The binder, an antibody Fv, covers a patch of strands and loops on an RNA-binding protein from Candidatus Lokiarchaeota, where acidic side chains lie among leucines, methionines and glycines. All structures and changes in binding described here are computed, and none has been checked by experiment. Residues are numbered sequentially along each chain, not by an antibody scheme.

Target sequence: MCEFKIIKKNDGSQMLEDIVIISYDEKSELNLKDILGMGEIVTSALILDVNTLTQKCTIVEHPLIKDFISLITNLSENKTDKSEIDNIISKLEALKGDLKS

Starting binder: VH: QVQLVESGGGVVQPGRSLRLSCAASGFTFSNYHMHWIRQSPGKGLEWVAIISPDGDIKYYADSVKGRFTISRDNSKNTLYLQMNSLRAEDTAVYYCAKNPGNDGQPSYFLDVWGQGTTVTVSS VL: DIQMTQSPSTLSTSVGDRVTITCRASQSIRRRLAWYQQKPGKAPKLLIYKADTLASGVPSRFSGSGSGTEFTLTISSLQPDDFATYYCQQGSLPSTFGQGTKLEIK

Here is the predicted structure of the unmutated complex.
Amino acid sequence: MCEFKIIKKNDGSQMLEDIVIISYDEKSELNLKDILGMGEIVTSALILDVNTLTQKCTIVEHPLIKDFISLITNLSENKTDKSEIDNIISKLEALKGDLKS
Amino acid sequence: QVQLVESGGGVVQPGRSLRLSCAASGFTFSNYHMHWIRQSPGKGLEWVAIISPDGDIKYYADSVKGRFTISRDNSKNTLYLQMNSLRAEDTAVYYCAKNPGNDGQPSYFLDVWGQGTTVTVSS
Amino acid sequence: DIQMTQSPSTLSTSVGDRVTITCRASQSIRRRLAWYQQKPGKAPKLLIYKADTLASGVPSRFSGSGSGTEFTLTISSLQPDDFATYYCQQGSLPSTFGQGTKLEIK
């Protein structure tokens, strides 16, 4: 059985080990569980890499990731409304305002 | 008060079957992984089986695989161990035990134990 | 299977002593280690989990340390209630226990 170590790209630390279920749920949250369902839900994370040879899965966390996963998923299903898009634009404008230099 | 009470132990001949029960109270039973552990003078403490909170996923020690079945009834807050094809080496005190809640690490520990029920397999 | 070996098997000691019990795993278990106390006729009681985390209601004189393959349970000042058998347990599956350390009055 291929069991994964979960590596957080943000700081290179190992979050979890013995993970066999890696999936996004209906809330666009990342579920990381062992064979018996013990583990973690990471609210706003992106899977960057899954390497079965090294048995490592690398993720990155950022507050906007969940919003983007939800948006893209809904767009692919033709279910997005304008309020979801407006919310993301507002968050991107706030982020842009914080980026000076 | 979190409490686990085992029952169903007894003396049986080799090759026979026995069903153990574990009544749970004082916590939301359906939220927790549950275990059976046994203890004998010859082998000490030995982990036997685990069951997931919803009852869908089960895992067994090699020594009991194919002979024992762990199950739960969440509506009755009861854990079970069906023991078939019993052998002399199955003689032990059997404990049910609760896993602590999920805290983000897939590790299996036993924070509450029952008092135990004795199973003796002898001819 | 991961074998867990405890030392010593029996320890004779006195009230007030500092007690150290060691547990060794046959391969790395990282911090997946628990300690249990068992008195005659009673079920084991969880003392320490995740190598160093005290379980609820356990006196602060108990402490755990270690990672990887070597782990230690320490009782800083032994009390009369602490004479018992102590077991370590590795918390992966299949789970395994040490053979026990009996702590006896001298």
């Amino acid at each position: 059985m291929c069991e994964f170590k979960i590596i957080k790209k943000n700081d290179g630390s190992q979050m979890l080990e013995d993970i066999v279920i890696i999936s996004y749920d209906e809330k666009s949250e990342l579920n990381l569980k062992d064979i018996l369902g013990m583990g973690e839900i990471v609210t706003s994370a992106l899977i960057l890499d899954v390497n079965t040879l090294t048995q490592k899965c690398t993720i990155v966390e950022h507050p906007l990731i969940k919003d983007f996963i939800s948006l893209i998923t809904n767009l692919s299903e033709n279910k997005t409304d304008k309020s979801e898009i407006d919310n993301i634009i507002s968050k991107l404008e706030a982020l842009k305002g914080d980026l000076k230099s | 008060q979190v409490q686990l009470v085992e029952s169903g132990g007894g003396v049986v001949q080799p090759g026979r079957s026995l069903r153990l029960s574990c009544a749970a109270s004082g916590f939301t039973f359906s939220n927790y992984h549950m275990h059976w552990i046994r203890q004998s003078p010859g082998k000490g403490l030995e982990w036997v089986a685990i069951i997931s909170p919803d009852g869908d996923i089960k895992y067994y020690a090699d020594s009991v695989k194919g002979r024992f079945t762990i199950s739960r009834d969440n509506s009755k807050n009861t854990l079970y161990l069906q023991m078939n094809s019993l052998r002399a080496e199955d003689t032990a005190v059997y404990y049910c035990a609760k896993n602590p809640g999920n805290d983000g690490q897939p590790s299996y520990f036993l924070d509450v134990w029952g008092q135990g029920t004795t199973v003796t397999v002898s001819s | 299977d991961i074998q867990m070996t405890q030392s010593p098997s029996t320890l004779s000691t006195s009230v007030g002593d500092r007690v150290t019990i060691t547990c060794r795993a046959s391969q790395s278990i990282r911090r997946r280690l628990a300690w249990y106390q068992q008195k005659p006729g009673k079920a084991p009681k969880l003392l320490i989990y995740k190598a160093d985390t005290l379980a609820s209601g356990v006196p602060s004189r108990f402490s755990g340390s270690g990672s990887g393959t070597e782990f230690t349970l320490t009782i800083s000042s032994l009390q009369p209630d602490d004479f018992a058998t102590y077991y370590c347990q590795q918390g992966s599956l299949p789970s395994t226990f040490g053979q026990g350390t009996k702590l006896e009055i001298k």

The first candidate brings heavy-chain N99H/P106Y to a starting design with no reliably modelled binding mode. Predicted affinity falls. The complex remains undefined, so no contacts explain the result.

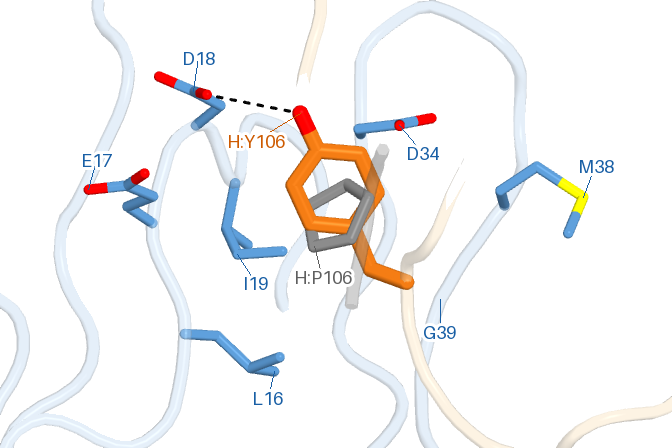
Heavy-chain P106Y is shown with target Leu16 to Ile19, Asp34, Met38 and Gly39, with the old side chain gray, the new one orange and target residues blue. In every panel, a dashed line is a polar contact in that particular model; the text goes by what most predictions agree on, which may be fewer bonds.

Heavy-chain I57H and light-chain P94R are next made in the same starting design. Predicted binding is much stronger, and this becomes the parent sequence. A defined complex emerges, with light-chain Arg94 forming salt bridges to target Glu17 and Asp18, and heavy-chain His57 grazing target Ile35 and Leu36. Charge pairing with the acidic loop is the likelier cause, although neither mutation is tested alone.

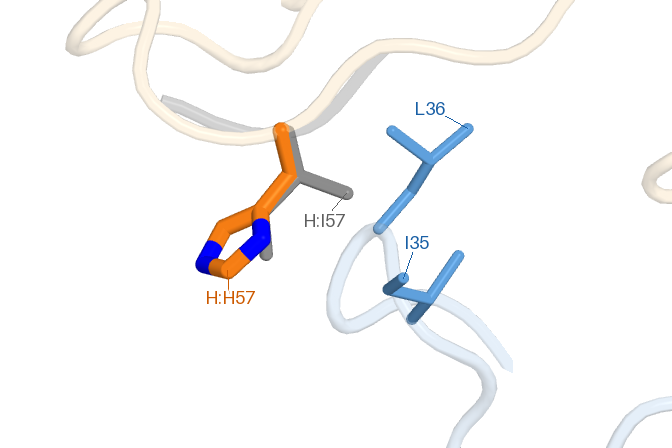
Heavy-chain I57H is shown beside target Ile35 and Leu36, with the old binder laid onto the new pose.

Heavy-chain H57Y/Y59D replaces two CDR-H2 residues that lightly contact target Leu36. Predicted affinity falls sharply, and the binder can no longer be placed reliably. An added carboxylate may be unwelcome beside a hydrophobic loop on an acidic target.

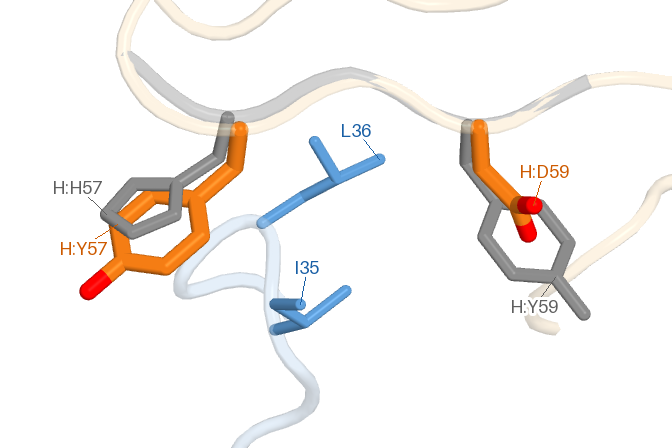
Heavy-chain H57Y/Y59D is laid onto the earlier pose, near target Ile35 and Leu36.

Heavy-chain N99Q with light-chain L93F changes an asparagine that brushes target Met38 and a leucine resting against target Asp18 and Leu36. The pair is predicted to be very damaging. No dependable complex remains, perhaps because the larger side chains do not fit.

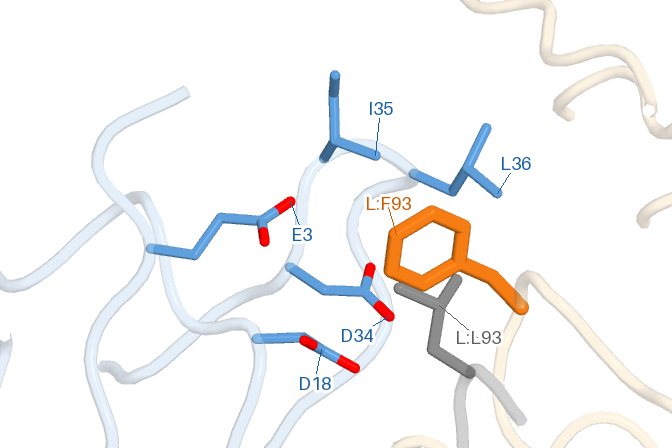
Light-chain L93F appears with target Glu3, Asp18 and Asp34 to Leu36.

In heavy-chain I50L/P106K, the outgoing isoleucine lies against target Leu36 and the proline against target Gly39 and Glu40. Predicted binding is far weaker. The binding mode becomes uncertain, and either site could be responsible.

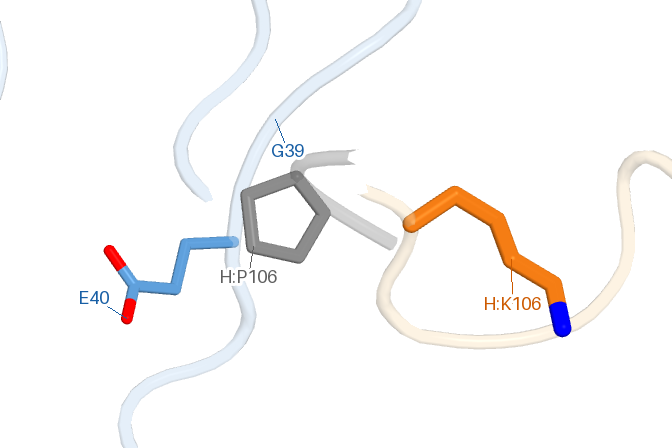
Heavy-chain P106K is superimposed on the earlier pose, beside target Gly39 and Glu40.

Heavy-chain Y108F with light-chain L93H alters a tyrosine that hydrogen-bonds to target Asp34 and contacts Leu36 and Met38, together with the leucine beside target Asp18 and Leu36. Predicted affinity falls steeply, leaving no well-defined complex. Phenylalanine lacks the bonding hydroxyl and histidine is more polar than leucine, so both may contribute.

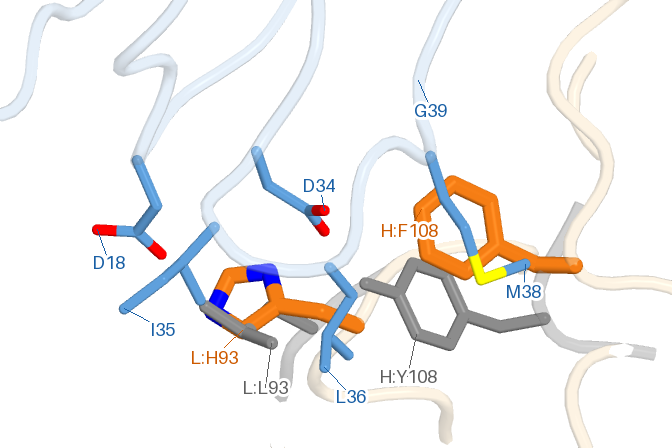
Light-chain L93H and heavy-chain Y108F appear with target Asp18, Asp34 to Leu36, Met38 and Gly39.

Heavy-chain I50V/S107R shortens the isoleucine against target Leu36 and replaces a serine at the edge of target Met38. The combination is predicted to be damaging. Both contacts persist and heavy-chain His57 settles against target Leu36, so the contacts offer no clear explanation.

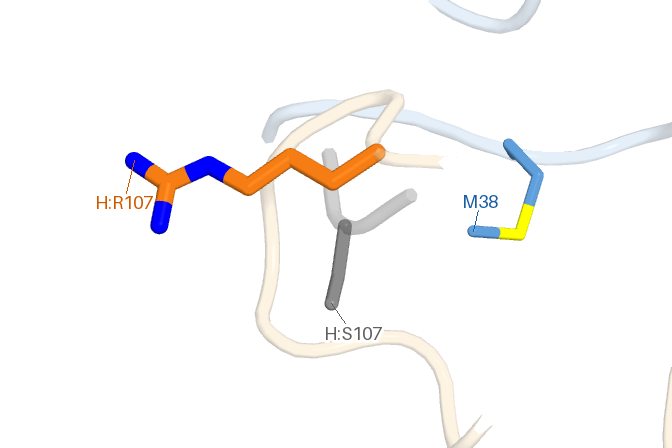
Heavy-chain S107R is drawn beside target Met38.

Heavy-chain Q105K/P106A changes two residues facing target Gly39 and Glu40, the glutamine loosely and the proline closely. It is predicted to be tolerated, with no clear gain, and is not kept. Heavy-chain Ala106 makes a backbone hydrogen bond to target Gly39, while Lys105 stays peripheral. Light-chain Arg32 loses its salt bridge to target Glu40, so gains and losses may cancel.

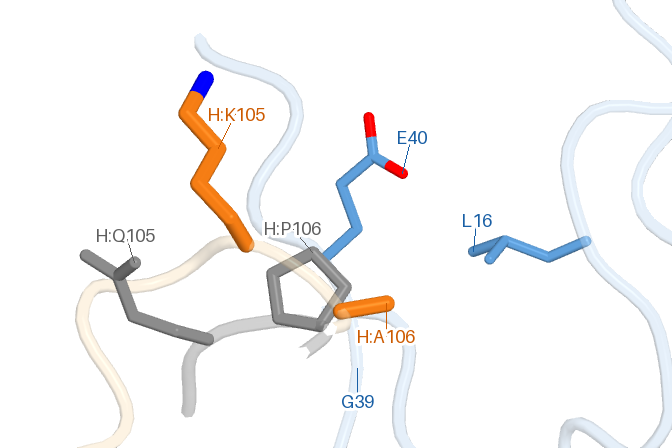
Heavy-chain Q105K/P106A appears with target Leu16, Gly39 and Glu40.

Heavy-chain N99Y/Y108D replaces the asparagine near target Met38 and the tyrosine bonded to target Asp34. Predicted binding is much weaker, with no reliable placement. An aspartate here would plausibly repel target Asp34 and forfeit the ring's packing, though bulk at position 99 could also hurt.

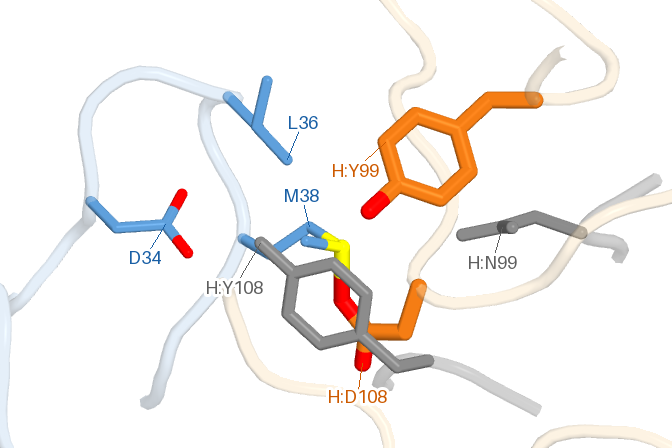
Heavy-chain N99Y/Y108D is shown with target Asp34, Leu36 and Met38.

Heavy-chain Y59H is paired with light-chain R32Q. The tyrosine skims target Leu36, while the arginine bonds to the backbone of target Met15 and pairs with Glu40. Predicted affinity falls. Heavy-chain His59 makes only marginal contact and light-chain Gln32 scarcely reaches target Glu40, suggesting that the arginine's reach and charge are useful.

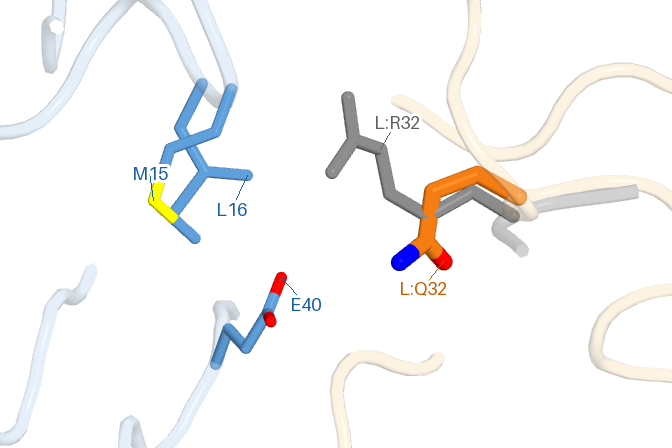
Light-chain R32Q is drawn with target Met15, Leu16 and Glu40.

Heavy-chain P53Y/H57N changes a proline with no persistent target contact and the histidine bordering target Ile35 and Leu36. Predicted binding is weaker. Heavy-chain Tyr53 finds no partner and Asn57 lies against target Leu36, which leaves the loss unexplained.

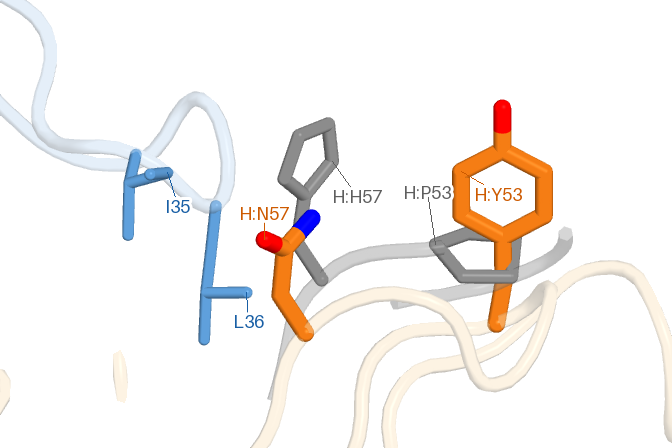
Heavy-chain P53Y/H57N appears with target Ile35 and Leu36.

Heavy-chain G104Q with light-chain L93H replaces a glycine near target Gly39 and Ile41 and, again, the leucine against target Asp18 and Leu36. This is predicted to be severely damaging. Heavy-chain Gln104 only brushes target Lys27 and Ile41. Light-chain His93 hydrogen-bonds to target Asp18 but gives up Leu36, so a polar contact may be a poor exchange for the leucine's fit.

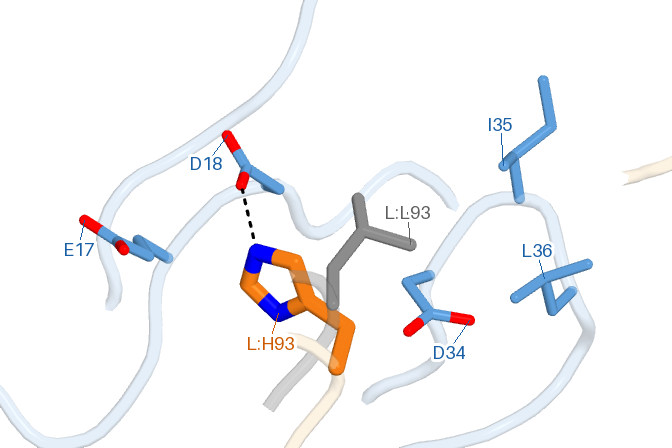
Light-chain L93H is shown with target Glu17, Asp18 and Asp34 to Leu36.

Heavy-chain Q105K/P106Y revisits the two residues facing target Gly39 and Glu40. Predicted affinity rises, and both mutations enter the parent sequence. Heavy-chain Lys105 remains peripheral, but Tyr106 spreads across target Leu16, Asp34, Met38, Gly39 and Glu40, hydrogen-bonding to Asp34 and, through its backbone, to Gly39. This candidate differs from Q105K/P106A only at position 106, so the advantage belongs to tyrosine, probably through its broad ring and hydroxyl. In the first candidate, the same tyrosine came with heavy-chain N99H and lacked the mutations that define the complex, which may explain the different result.

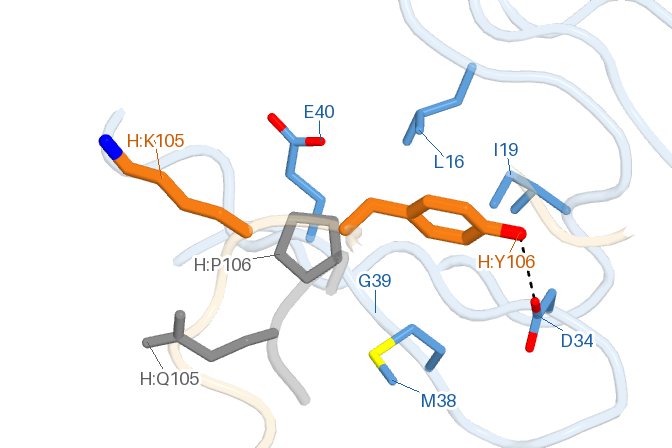
Heavy-chain Q105K/P106Y appears with target Leu16, Ile19, Asp34 and Met38 to Glu40.

Heavy-chain S52Y/S107L enlarges serines that lightly touch target Leu36 and Met38, respectively. Predicted affinity falls greatly. Heavy-chain Leu107 makes little contact, while Tyr52 meets target Leu36 and its neighbours His57 and Tyr59 lose their hold on that loop. The new ring may crowd them out.

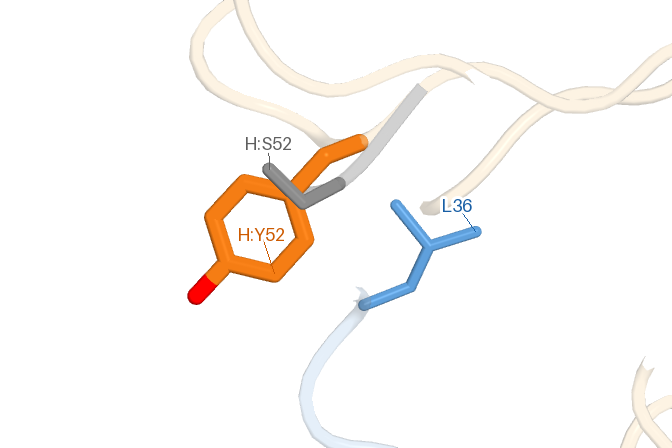
Heavy-chain S52Y is drawn beside target Leu36.

Heavy-chain S52A/G104R changes the serine near target Leu36 and a glycine now backbone-bonded to target Ile41. Predicted affinity is essentially unchanged, and the parent sequence stands. Heavy-chain Ala52 rests on target Leu36, while Arg104 keeps the backbone bond and adds a salt bridge to target Glu29 and a hydrogen bond to Thr43. Packing lost elsewhere, at target Ile35 and Met38, may offset these additions.

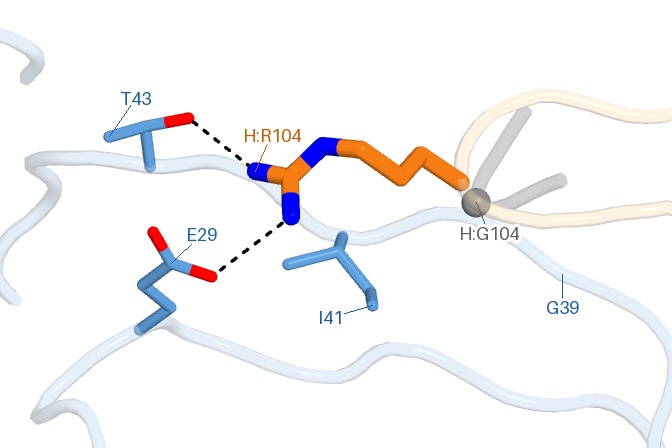
Heavy-chain G104R is shown with target Glu29, Gly39, Ile41 and Thr43.

Heavy-chain I50V/Y106S trims the isoleucine against target Leu36 and the tyrosine spanning target Leu16, Asp34 and Met38 to Glu40. Predicted binding is weaker. Heavy-chain Val50 still meets target Leu36, but Ser106 retains only the Met38 contact and the Gly39 backbone bond. Losing the ring is a plausible cause, although I50V also appears in an earlier loss.

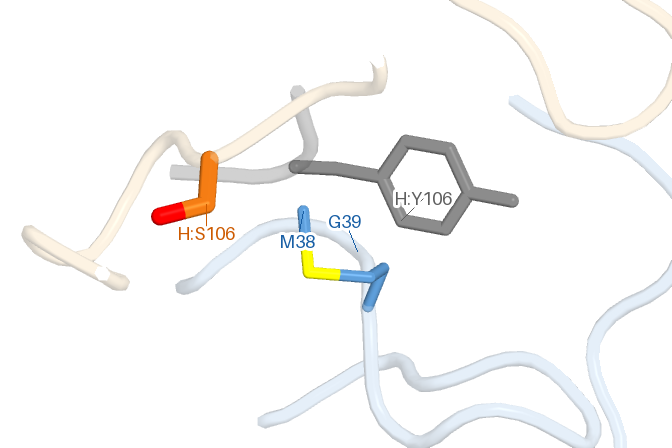
Heavy-chain Y106S appears with target Met38 and Gly39, with the old binder laid onto the new pose.

Heavy-chain K58Q/F109Y replaces a lysine that just reaches target Leu36 and a phenylalanine with no lasting target contact. The pair is predicted to be advantageous and joins the parent sequence. Neither new residue gains a contact, but heavy-chain His33 and Ser52 now pack against target Leu36. The benefit may therefore be indirect, through the positioning of the binder's loops.

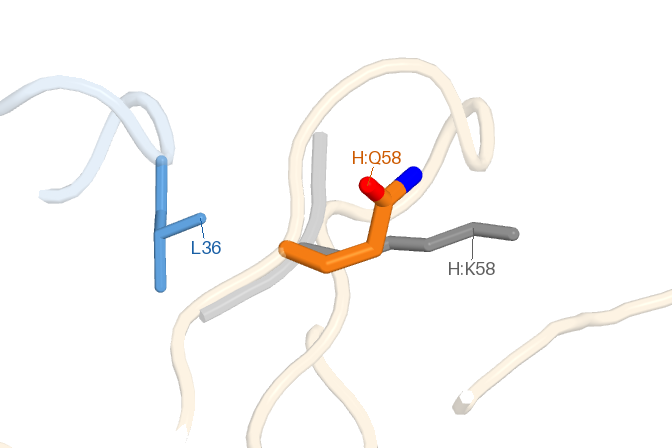
Heavy-chain K58Q is drawn with target Leu36.

Heavy-chain N102T accompanies light-chain S92R. The asparagine bonds to the backbone of target Gly37 and rests on Met38, whereas the serine has no stable partner. Predicted binding is far weaker. Light-chain Arg92 gains a salt bridge to target Glu17, but heavy-chain Thr102 disengages and Tyr106 loses its hydrogen bond to target Asp34. An extra charge pair apparently cannot make up for a disturbed CDR-H3.

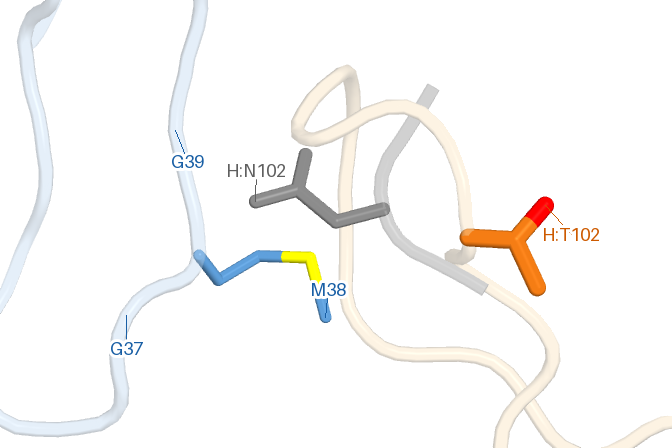
Heavy-chain N102T is shown with target Gly37, Met38 and Gly39.

The best design carries heavy-chain I57H/K58Q/Q105K/P106Y/F109Y and light-chain P94R. Its modelled interface is well defined, and its predicted binding is much stronger than that of the starting design.

Final binder: VH: QVQLVESGGGVVQPGRSLRLSCAASGFTFSNYHMHWIRQSPGKGLEWVAIISPDGDHQYYADSVKGRFTISRDNSKNTLYLQMNSLRAEDTAVYYCAKNPGNDGKYSYYLDVWGQGTTVTVSS VL: DIQMTQSPSTLSTSVGDRVTITCRASQSIRRRLAWYQQKPGKAPKLLIYKADTLASGVPSRFSGSGSGTEFTLTISSLQPDDFATYYCQQGSLRSTFGQGTKLEIK

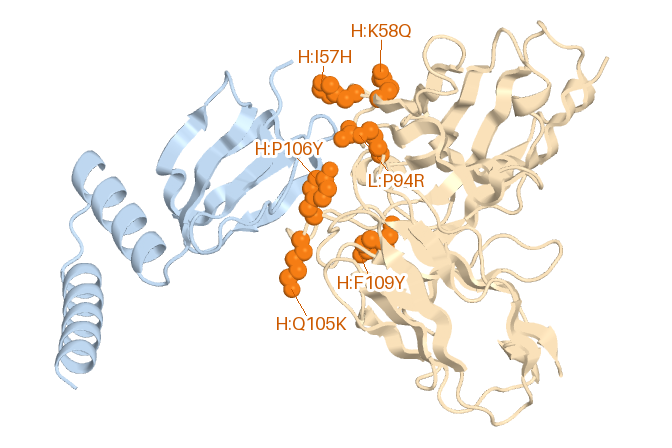
The whole final complex shows the target in pale blue and the binder in pale orange, with side chains that differ from the start as orange spheres.

The predictions favor a binder that meets target Glu17 and Asp18 with arginine at light-chain 94, and the backbone of target Met15 with arginine at light-chain 32. Target Leu36 is best enclosed by closely fitting side chains: aliphatic light-chain Leu93 and heavy-chain Ile50, the rings of heavy-chain His33, His57 and Tyr59, and a small residue at heavy-chain 52. In CDR-H3, the preferred arrangement has heavy-chain Tyr106 and Tyr108 hydrogen-bonding to target Asp34 and covering Met38, while heavy-chain Asn102 and the main chain at 104 and 106 engage the target backbone from Gly37 to Ile41.

The predictions disfavor candidates with aspartate in place of interface tyrosines, rings at light-chain 93 or heavy-chain 52, or replacements of heavy-chain Asn99 or Asn102, although paired mutations leave individual blame uncertain. Additional salt bridges bring no predicted gain when existing packing and hydrogen bonds are given up alongside them.